Engineer: The target is cytosine deaminase from Jeotgalibaca dankookensis, possibly a single domain of it: MTNILIRNAHLKDEQPTTDIKISGSKIIEIGNNLVNDNDALEIDAEGNVVLPTFIESHIHPDKAFLEERKPNVSGTLAEALKNTAELKAKYTYDDVFSRAQRLIKWSIRNGTTIMRAIPDVDPFEETLGVRVLVDLREKYKDLLDMQICAFPQEGIVRHPEVYDMMEESIKMGADIVGGCPYSEDSIEDTKKHIEMVFCFGSKI

The starting binder is a nanobody, numbered sequentially along its chain: EVQLVESGGGLVQAGESLRLSCAASGSTISNDNVGWYRQPPGKQREGVAAIVARDIILYAESVKGRFAISKANAKNTVYLQMNSLRPEDTAVYYCKVTRDGVNYWGQGTQVTVSS

Here is the predicted structure of the unmutated complex.
């Protein structure tokens, strides 16, 4: 939507700086001393490095910043799991939304434009994380492409209510389904878990 | 469009059995996900058993090996056979049918297990 002309960008090691002309969402010219003939916003890179944006392939915005509320004093996985379980029971839409939004804004400021967000789907937070992230994906769609991966953190076989929550998550707008077979109680249940995850994937 | 009526609850002693029924009316449920939930006194409703994806059967760990879910499509009815009942199984039991992401619930039936 905006035309941009970047001046004095360093694109490759040991090469001179160059200019970059952008029309809407596309780079249309790279070269020296480009003319601003389309009313572009000029940005002087001052010889700094200019890179393609970053991709965040694995992030949990629904769990963001929980340590600020209940620090992991021992630094152990066991304490981290205990603290997360206690906090999930108290999740509200506004709490999850504010923490996830803070993370998304921080990611955008640091150059991320593609993100795979992996909210938990379990008996504790139900589909709340998915619902929040669907809303945030719409809110920030002009700045960031977000894939939402519904993730059955606590298992599916051992928690019968989770199956329907996973289907609901797909209907709400989850793009990808994940699996957590390690959370099941037996090897047989792990196999059922994997089968169900493939079944969900066929519905996308 | 689906109405669900649970029956078969009551008072039993620990170790005894009960069979719950959930009769569906208004339309057939043969292709729906079906399940049983329970709400213990003062606690949140929790999943007990389900039949999903037409034939995958799921159980909560606390009831696995003691409870059995089944359905009779010809009778449009879902069952929960509850064996070796324990006082912690005391709850209101609800039938749920899920169709295209829409949940249909029954009114609930009380199960009380005394020591």
């Amino acid at each position: 939507m905006t035309n941009i002309l970047i001046r004095n960008a360093h694109l490759k090691d040991e090469q001179p700086t160059t200019d970059i002309k952008i029309s809407g969402s596309k780079i249309i010219e790279i070269g020296n001393n480009l003319v601003n003939d389309n009313d572009a916003l000029e940005i002087d890179a001052e010889g700094n490095v200019v890179l393609p944006t970053f991709i965040e392939s694995h992030i949990h915005p629904d769990k963001a910043f929980l340590e600020e509320r209940k620090p992991n004093v021992s630094g152990t996985l066991a304490e981290a799991l205990k603290n997360t379980a206690e906090l999930k029971a108290k999740y509200t839409y506004d709490d999850v939304f504010s923490r996830a939004q803070r993370l998304i804004k921080w990611s955008i400021r640091n150059g991320t434009t593609i993100m795979r967000a992996i909210p938990d789907v379990d008996p504790f937070e139900e589909t709340l994380g998915v619902r929040v992230l669907v809303d945030l994906r719409e809110k920030y769609k002009d700045l960031l492409d977000m894939q939402i991966c519904a993730f059955p953190q606590e298992g599916i076989v051992r928690h019968p209510e989770v199956y329907d929550m996973m289907e609901e998550s797909i209907k709400m707008g989850a793009d990808i389904v994940g699996g957590c077979p390690y959370s099941e109680d037996s090897i047989e249940d792990t196999k059922k878990h994997i089968e169900m995850v493939f079944c969900f994937g066929s519905k996308i | 469009e689906v109405q669900l009526v649970e029956s078969g609850g009551g008072l039993v002693q620990a170790g005894e059995s009960l069979r719950l029924s959930c009769a569906a009316s208004g339309s057939t449920i043969s292709n729906d996900n079906v399940g049983w939930y329970r709400q213990p006194p003062g606690k949140q409703r929790e999943g007990v058993a389900a039949i999903v994806a037409r034939d995958i059967i799921l159980y909560a760990e606390s009831v696995k090996g003691r409870f059995a879910i089944s359905k009779a499509n010809a009778k449009n009815t879902v069952y929960l056979q509850m064996n070796s009942l324990r006082p912690e199984d005391t709850a209101v039991y609800y039938c749920k049918v899920t169709r295209d992401g829409v949940n249909y619930w029954g009114q609930g039936t009380q199960v009380t297990v005394s020591s």

How does it sit?

Analyst: Every structure and binding effect here is computed, not measured. The nanobody lies across two helical stretches of the target and nearby loops. In its CDR2, Val52 rests on target Tyr163, Ile56 on Met196, and Leu58 on Val157, Pro160 and Met196. Asn33 in CDR1, with Lys96 and Thr98 in CDR3, makes polar contacts with target Asp164. From the framework, Tyr37 lies against target Glu161, and Lys64 forms a salt bridge with Asp189.

Engineer: Take p.Val52Tyr, at the binder valine resting on target Tyr163. Can this variant out-bind the starting design?

Analyst: No, it is predicted to fall short. No reliable bound arrangement emerges. The large tyrosine ring may not fit where a compact valine sits.

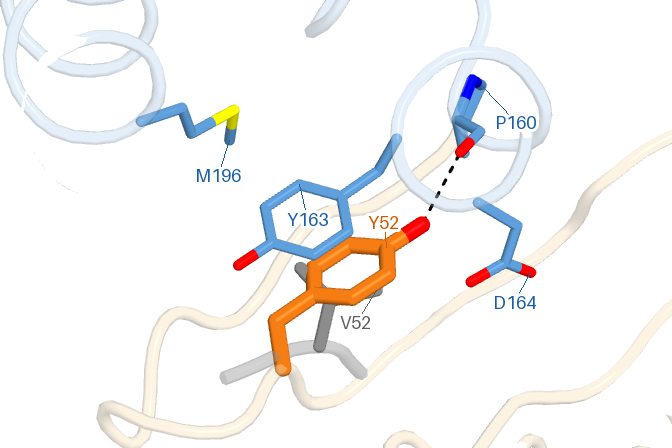
Binder p.Val52Tyr near target Tyr163 and Met196, with the old side chain gray, the new one orange and target residues blue. Dashes in these pictures mark polar contacts in a single prediction; the text follows the consensus of the predictions, so the two can differ.

Engineer: Would p.Val52Pro, replacing that same contact with target Tyr163, make a stronger or a weaker candidate?

Analyst: Weaker, the predictions suggest, and again the placement is uncertain. Proline is compact, but it restricts the backbone and lacks an amide hydrogen, so size is probably not the only requirement here.

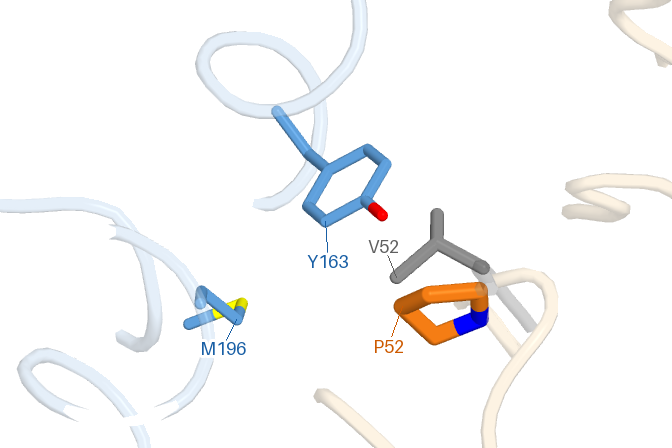
Binder p.Val52Pro beside target Tyr163 and Met196.

Engineer: Binder Asn33 hydrogen-bonds to target Asp164 and Glu167, while binder Tyr59 grazes Val157 and Pro160. Which way does p.Asn33Tyr/p.Tyr59Trp shift affinity?

Analyst: Downward; predicted affinity drops, with no convincing complex. Both mutations add bulk, and one removes an amide suited to the acidic surface, but their effects cannot be separated.

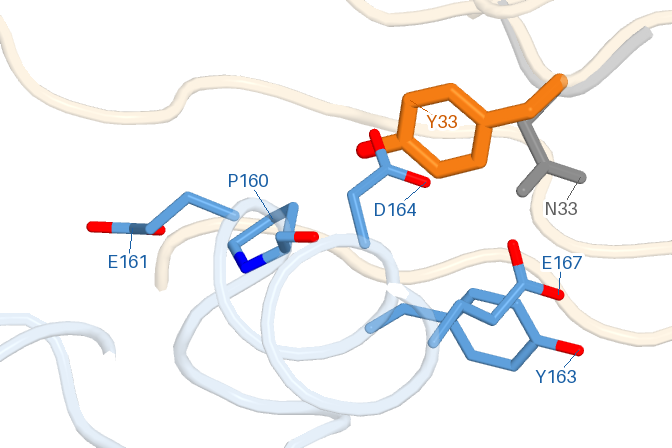
Binder p.Asn33Tyr, laid onto the earlier design's pose, near target Tyr163, Asp164 and Glu167.

Engineer: How would p.Tyr59Ile, at that lightly touching tyrosine, change the interaction?

Analyst: It is expected to strengthen it, so this becomes the working design. Binder Ile59 makes a backbone-to-backbone hydrogen bond with target Val157. Binder Ile56 adds packing against Lys192 and Glu195, and Tyr37 bonds to Asp164, while Asn33 and Thr98 lose their bonds to it. The smaller side chain may let the two backbones approach.

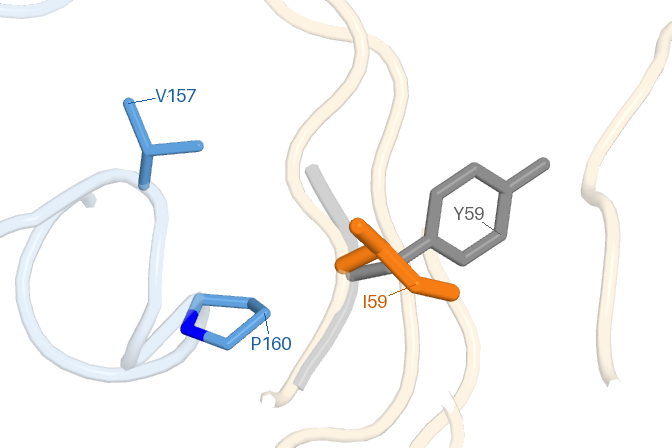
Binder p.Tyr59Ile beside target Val157 and Pro160.

Engineer: Binder Asn33 now only brushes target Tyr163 and Glu167, and binder Thr98 brushes Asp164 and Glu167. Is p.Asn33Ser/p.Thr98Ile a worse binder than the working design?

Analyst: Yes, it is predicted to bind far worse, and its position on the target is unresolved. Shortening one polar group and making another hydrophobic may suit the nearby carboxylates poorly, though either mutation could be responsible.

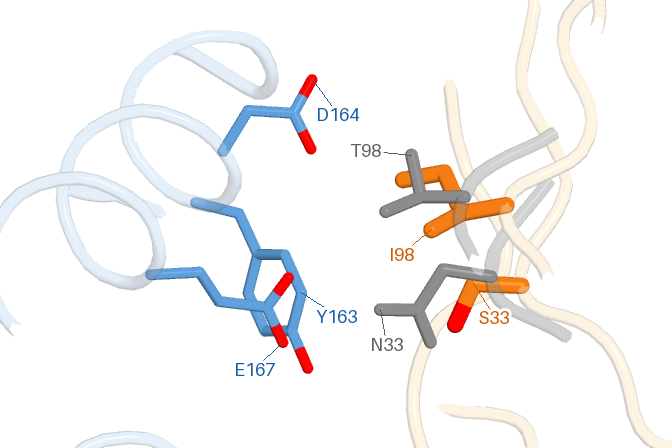
Binder p.Asn33Ser/p.Thr98Ile near target Tyr163, Asp164 and Glu167.

Engineer: Can p.Asn33Phe, replacing those light contacts with target Tyr163 and Glu167, out-bind the working design?

Analyst: No, it falls far short in the predictions, with no dependable binding mode. A bulky ring that cannot donate hydrogen bonds probably fits badly beside acidic residues. Light contact need not mean a position is free to change.

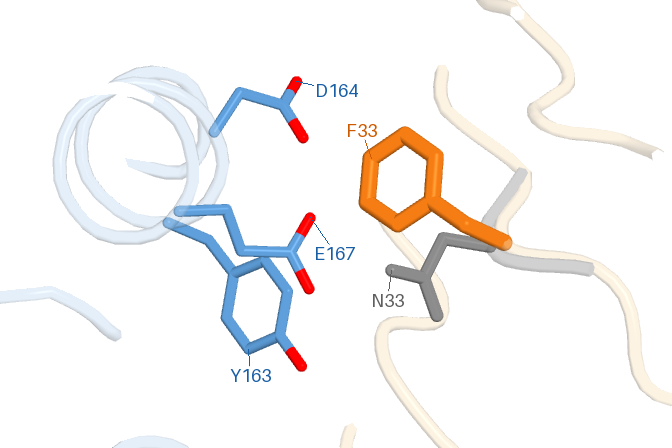
Binder p.Asn33Phe, laid onto the earlier design's pose, near target Tyr163, Asp164 and Glu167.

Engineer: Binder Ala53 in CDR2 just reaches target Tyr163. Would p.Ala53Val be a stronger or a weaker candidate?

Analyst: Stronger, as modelled, and it joins Ile59 in the working design. Val53 nestles against target Tyr163 and Cys199, and neighboring binder Arg54 gains a salt bridge to Glu195. The added methyl groups seem to fill a hydrophobic gap between the helices.

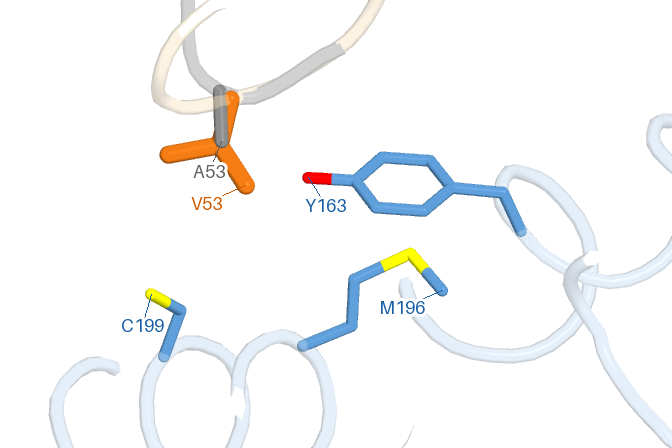
Binder p.Ala53Val among target Tyr163, Met196 and Cys199.

Engineer: Binder Leu58 packs against target Val157, Pro160, Tyr163 and Met196, and binder Lys96 forms a salt bridge with Asp164. Predict the direction for p.Leu58Asn/p.Lys96Ala.

Analyst: Sharply downward for predicted affinity, and no trustworthy complex forms. This design puts a polar amide into a hydrophobic patch and removes a complementary charge. Either could be costly.

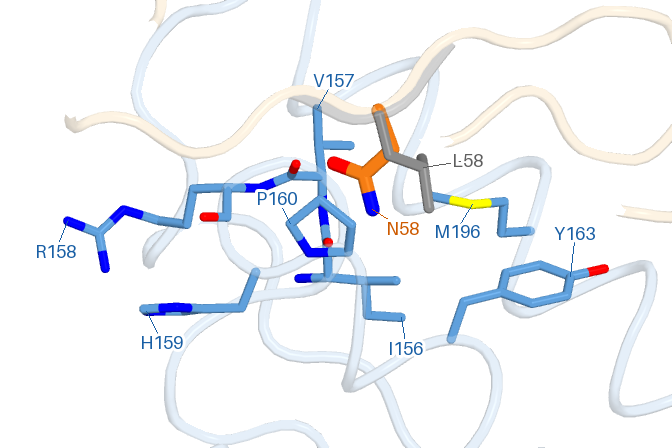
Binder p.Leu58Asn, laid onto the earlier design's pose, among target Val157, Pro160, Tyr163 and Met196.

Engineer: Binder Asn33 still skims target Tyr163 and Glu167, and binder Ile59 has its backbone bond to Val157. How would p.Asn33Asp/p.Ile59Leu change the interaction?

Analyst: It is expected to weaken it greatly, leaving the binding mode unclear. A new negative charge near target Asp164 and Glu167 is a plausible cause, but this pair alone cannot establish that.

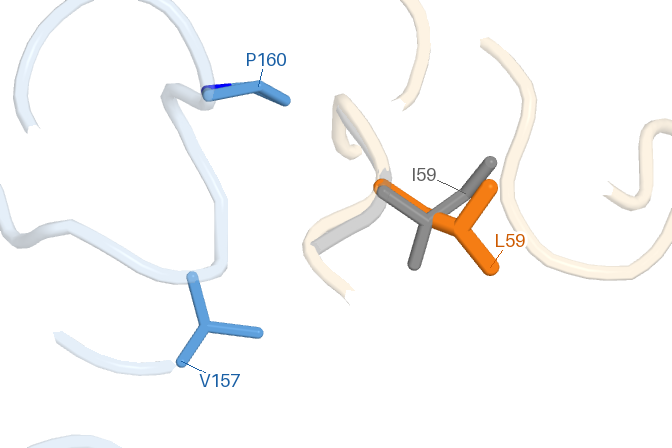
Binder p.Ile59Leu, laid onto the earlier design's pose, beside target Val157 and Pro160.

Engineer: Binder Ile57 hydrogen-bonds to target Lys192 through its backbone. Is the nanobody a worse binder after p.Ile57Leu?

Analyst: Yes, it is computed to bind worse. Leu57 keeps that bond, but binder Arg54 loses its salt bridge to target Glu195. Isoleucine's branching close to the backbone may help hold CDR2 in shape.

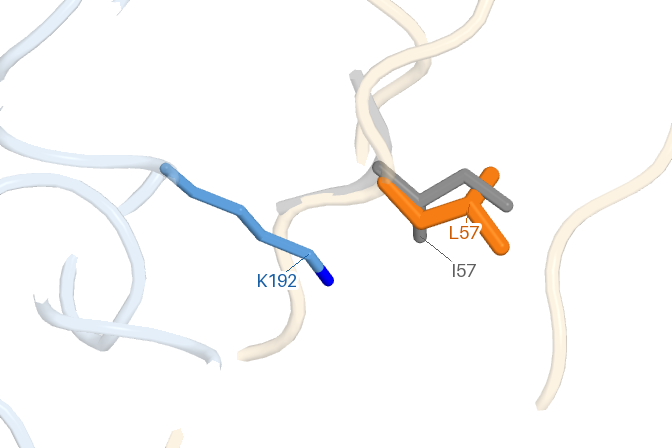
Binder p.Ile57Leu beside target Lys192.

Engineer: Binder Leu58 sits among target Val157, Pro160, Tyr163 and Met196. Can p.Leu58Met out-bind the working design?

Analyst: No, it is predicted to fall well short, by a large margin. Met58 keeps those neighbors and also reaches target Ile156, but binder Ile59 loses its backbone bond to Val157. The longer side chain may push the backbones apart, so touching more residues is not necessarily a gain.

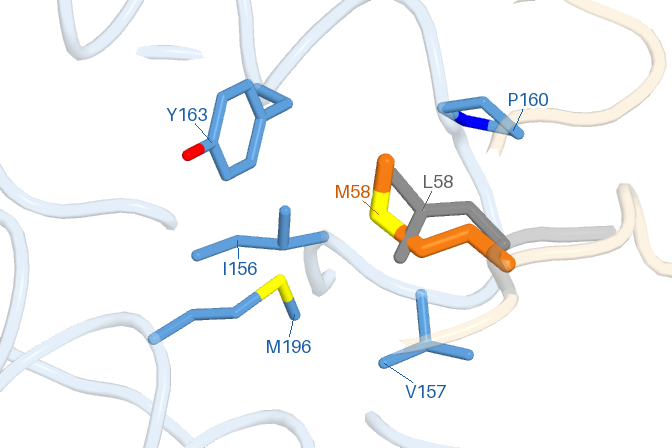
Binder p.Leu58Met among target Ile156, Val157, Pro160, Tyr163 and Met196.

Engineer: Neither Arg99 nor Asn103 in the binder's CDR3 has a consistent target contact. Would p.Arg99Lys/p.Asn103Tyr be a stronger or a weaker candidate?

Analyst: Stronger, by prediction, and both mutations enter the working design. Tyr103 lies against target Asp164 and hydrogen-bonds to its backbone and to Glu168, while Lys99 makes no lasting contact. Binder Asn33 now packs against Tyr163 and bonds to Glu167, and Thr98 regains its bond to Asp164. Binder Tyr37 loses its bond to Asp164, and Glu61 a backbone bond to Arg158. Tyrosine's reach and hydroxyl could explain the gain, but neither mutation appears alone.

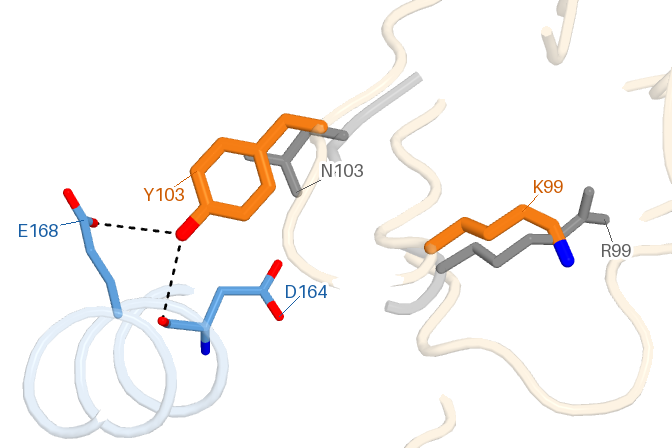
Binder p.Arg99Lys/p.Asn103Tyr with target Asp164 and Glu168.

Engineer: Binder Ile56 lies against target Lys192, Glu195 and Met196. Which way does p.Ile56Val move affinity?

Analyst: Downward; computed affinity drops. Val56 reaches only Lys192. Binder Asn33 and Val53 lose their packing on target Tyr163, and Asn33 its bond to Glu167. New bonds from binder Tyr37 to Asp164 and Gly101 to Lys171 apparently do not compensate. Isoleucine's extra carbon probably helps seat CDR2 on the helix.

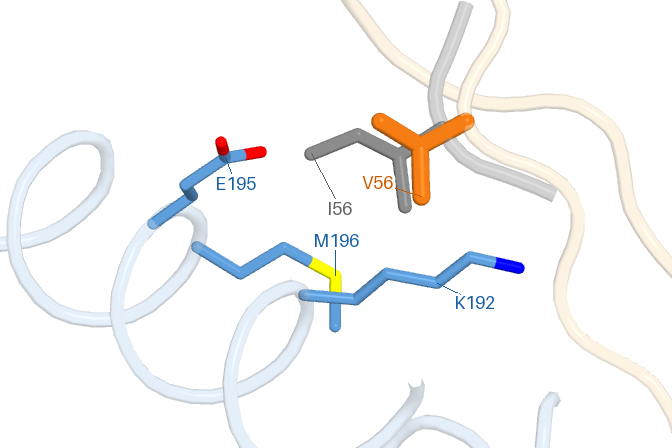
Binder p.Ile56Val near target Lys192, Glu195 and Met196.

Engineer: Binder Val53 contacts target Tyr163 and Cys199, and binder Arg54 both rests on Glu195 and forms a salt bridge with it. How would p.Val53Thr/p.Arg54Tyr change the interaction?

Analyst: It would weaken it greatly, according to the predictions. Thr53 still touches Cys199 and hydrogen-bonds to Tyr163, while Tyr54 meets Glu195 without the charge pairing. Binder Tyr37 gains a bond to Asp164, but Thr98 loses one, and Asn33 loses its hold on Tyr163 and Glu167. The missing charge, the added polarity at 53, or both may be responsible.

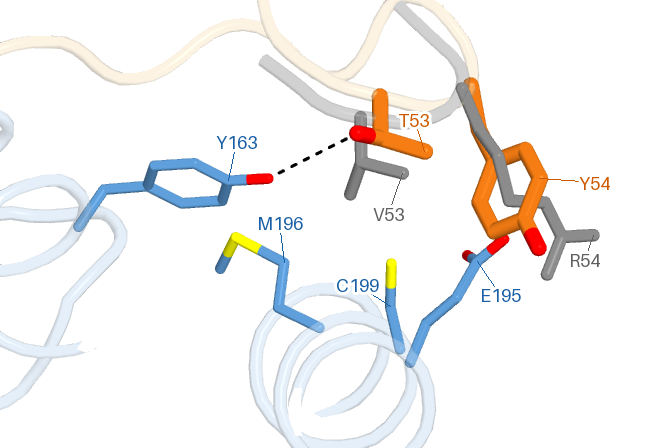
Binder p.Val53Thr/p.Arg54Tyr near target Tyr163, Glu195, Met196 and Cys199.

Engineer: Binder Asn33 now packs against target Tyr163 and hydrogen-bonds to Asp164 and Glu167. Is the nanobody a worse binder after p.Asn33Asp alone?

Analyst: Yes, far worse in the predictions, with no settled placement. Aspartate has nearly asparagine's shape, but replaces a hydrogen-bond donor with a negative charge, which the target's carboxylates probably repel.

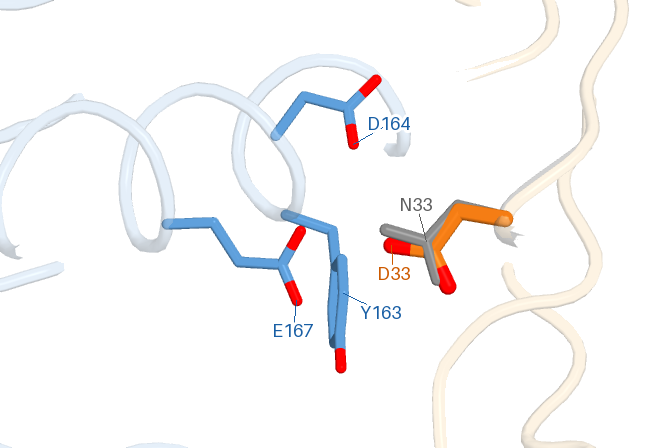
Binder p.Asn33Asp, laid onto the earlier design's pose, near target Tyr163, Asp164 and Glu167.

Engineer: Binder Ile59 bonds to target Val157 through the backbone. Can p.Ile59Leu alone out-bind the working design?

Analyst: No, it is a predicted tie, so Ile59 stays. Leu59 preserves the bond, and binder Lys64 gains a salt bridge to target Asp185. Either aliphatic side chain seems to allow the backbone pairing. That points to Asp33 as the likely problem in the earlier p.Asn33Asp/p.Ile59Leu design.

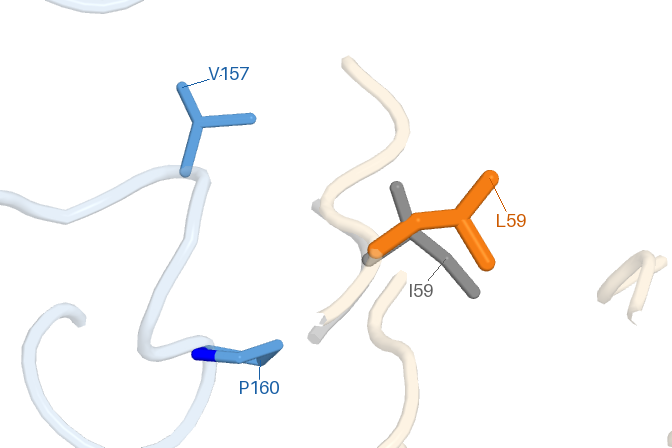
Binder p.Ile59Leu beside target Val157 and Pro160.

Engineer: Binder Val53 meets target Tyr163 and Cys199, and binder Leu58 meets Val157, Pro160, Tyr163 and Met196. Would p.Val53Ser/p.Leu58Ala be a stronger or a weaker candidate?

Analyst: Weaker, it seems from the predictions. Ser53 keeps only Tyr163, and Ala58 only Val157 and Pro160. Binder Arg54 loses its salt bridge to Glu195, and Ile57 its backbone bond to Lys192. Shrinking both side chains probably loosens CDR2, though each one's share is unknown.

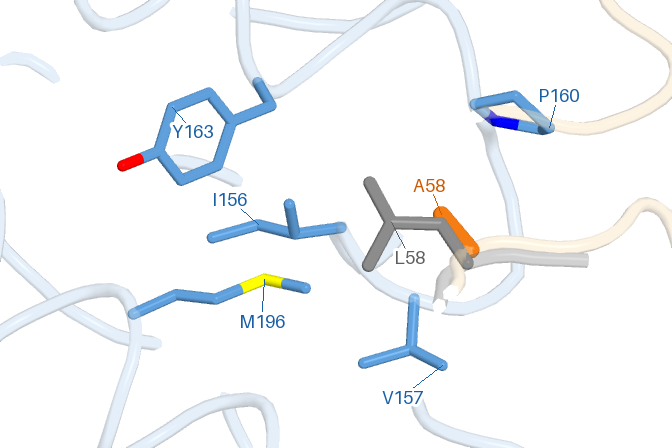
Binder p.Leu58Ala near target Val157, Pro160, Tyr163 and Met196.

Engineer: Which design comes out best overall?

Analyst: The one carrying p.Ala53Val/p.Tyr59Ile/p.Arg99Lys/p.Asn103Tyr. It is predicted to bind far better than the start, with a confidently modelled interface: EVQLVESGGGLVQAGESLRLSCAASGSTISNDNVGWYRQPPGKQREGVAAIVVRDIILIAESVKGRFAISKANAKNTVYLQMNSLRPEDTAVYYCKVTKDGVYYWGQGTQVTVSS

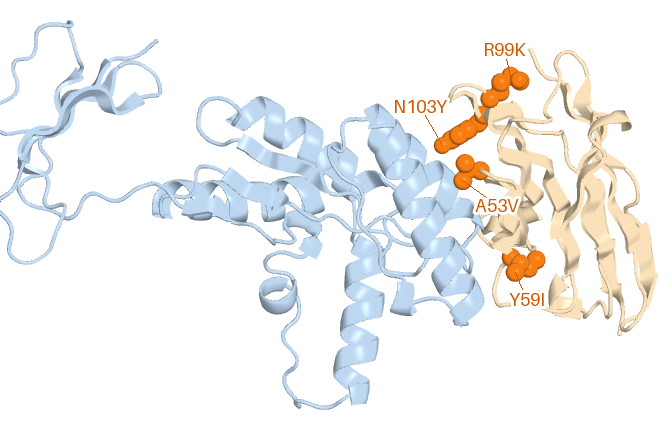
The whole final complex, with the target pale blue, the binder pale orange and side chains that differ from the start as orange spheres.

Engineer: What does this target want from a binder?

Analyst: The predictions favor closely fitted aliphatic side chains on the patch formed by target Val157, Pro160, Tyr163, Met196 and Cys199. In the binder, that means valine at 52 and 53, isoleucine at 56 and leucine at 58. They also favor backbone bonds to target Lys192 and Val157, with isoleucine at binder position 57 and isoleucine or leucine at 59.

Around that patch, they favor hydrogen-bond donors and positive charges facing the target's acids. Binder Asn33, Lys96, Thr98 and Tyr103 address Asp164, Glu167 and Glu168, while Arg54 pairs with Glu195. Of these, only Asn33 is varied on its own, so the case for the others is less direct.

They argue against a negative charge or an aromatic ring at binder position 33, tyrosine or proline at 52, a shorter side chain at 56, leucine at 57, and methionine at 58, whose extra reach comes with the loss of the neighboring backbone bond.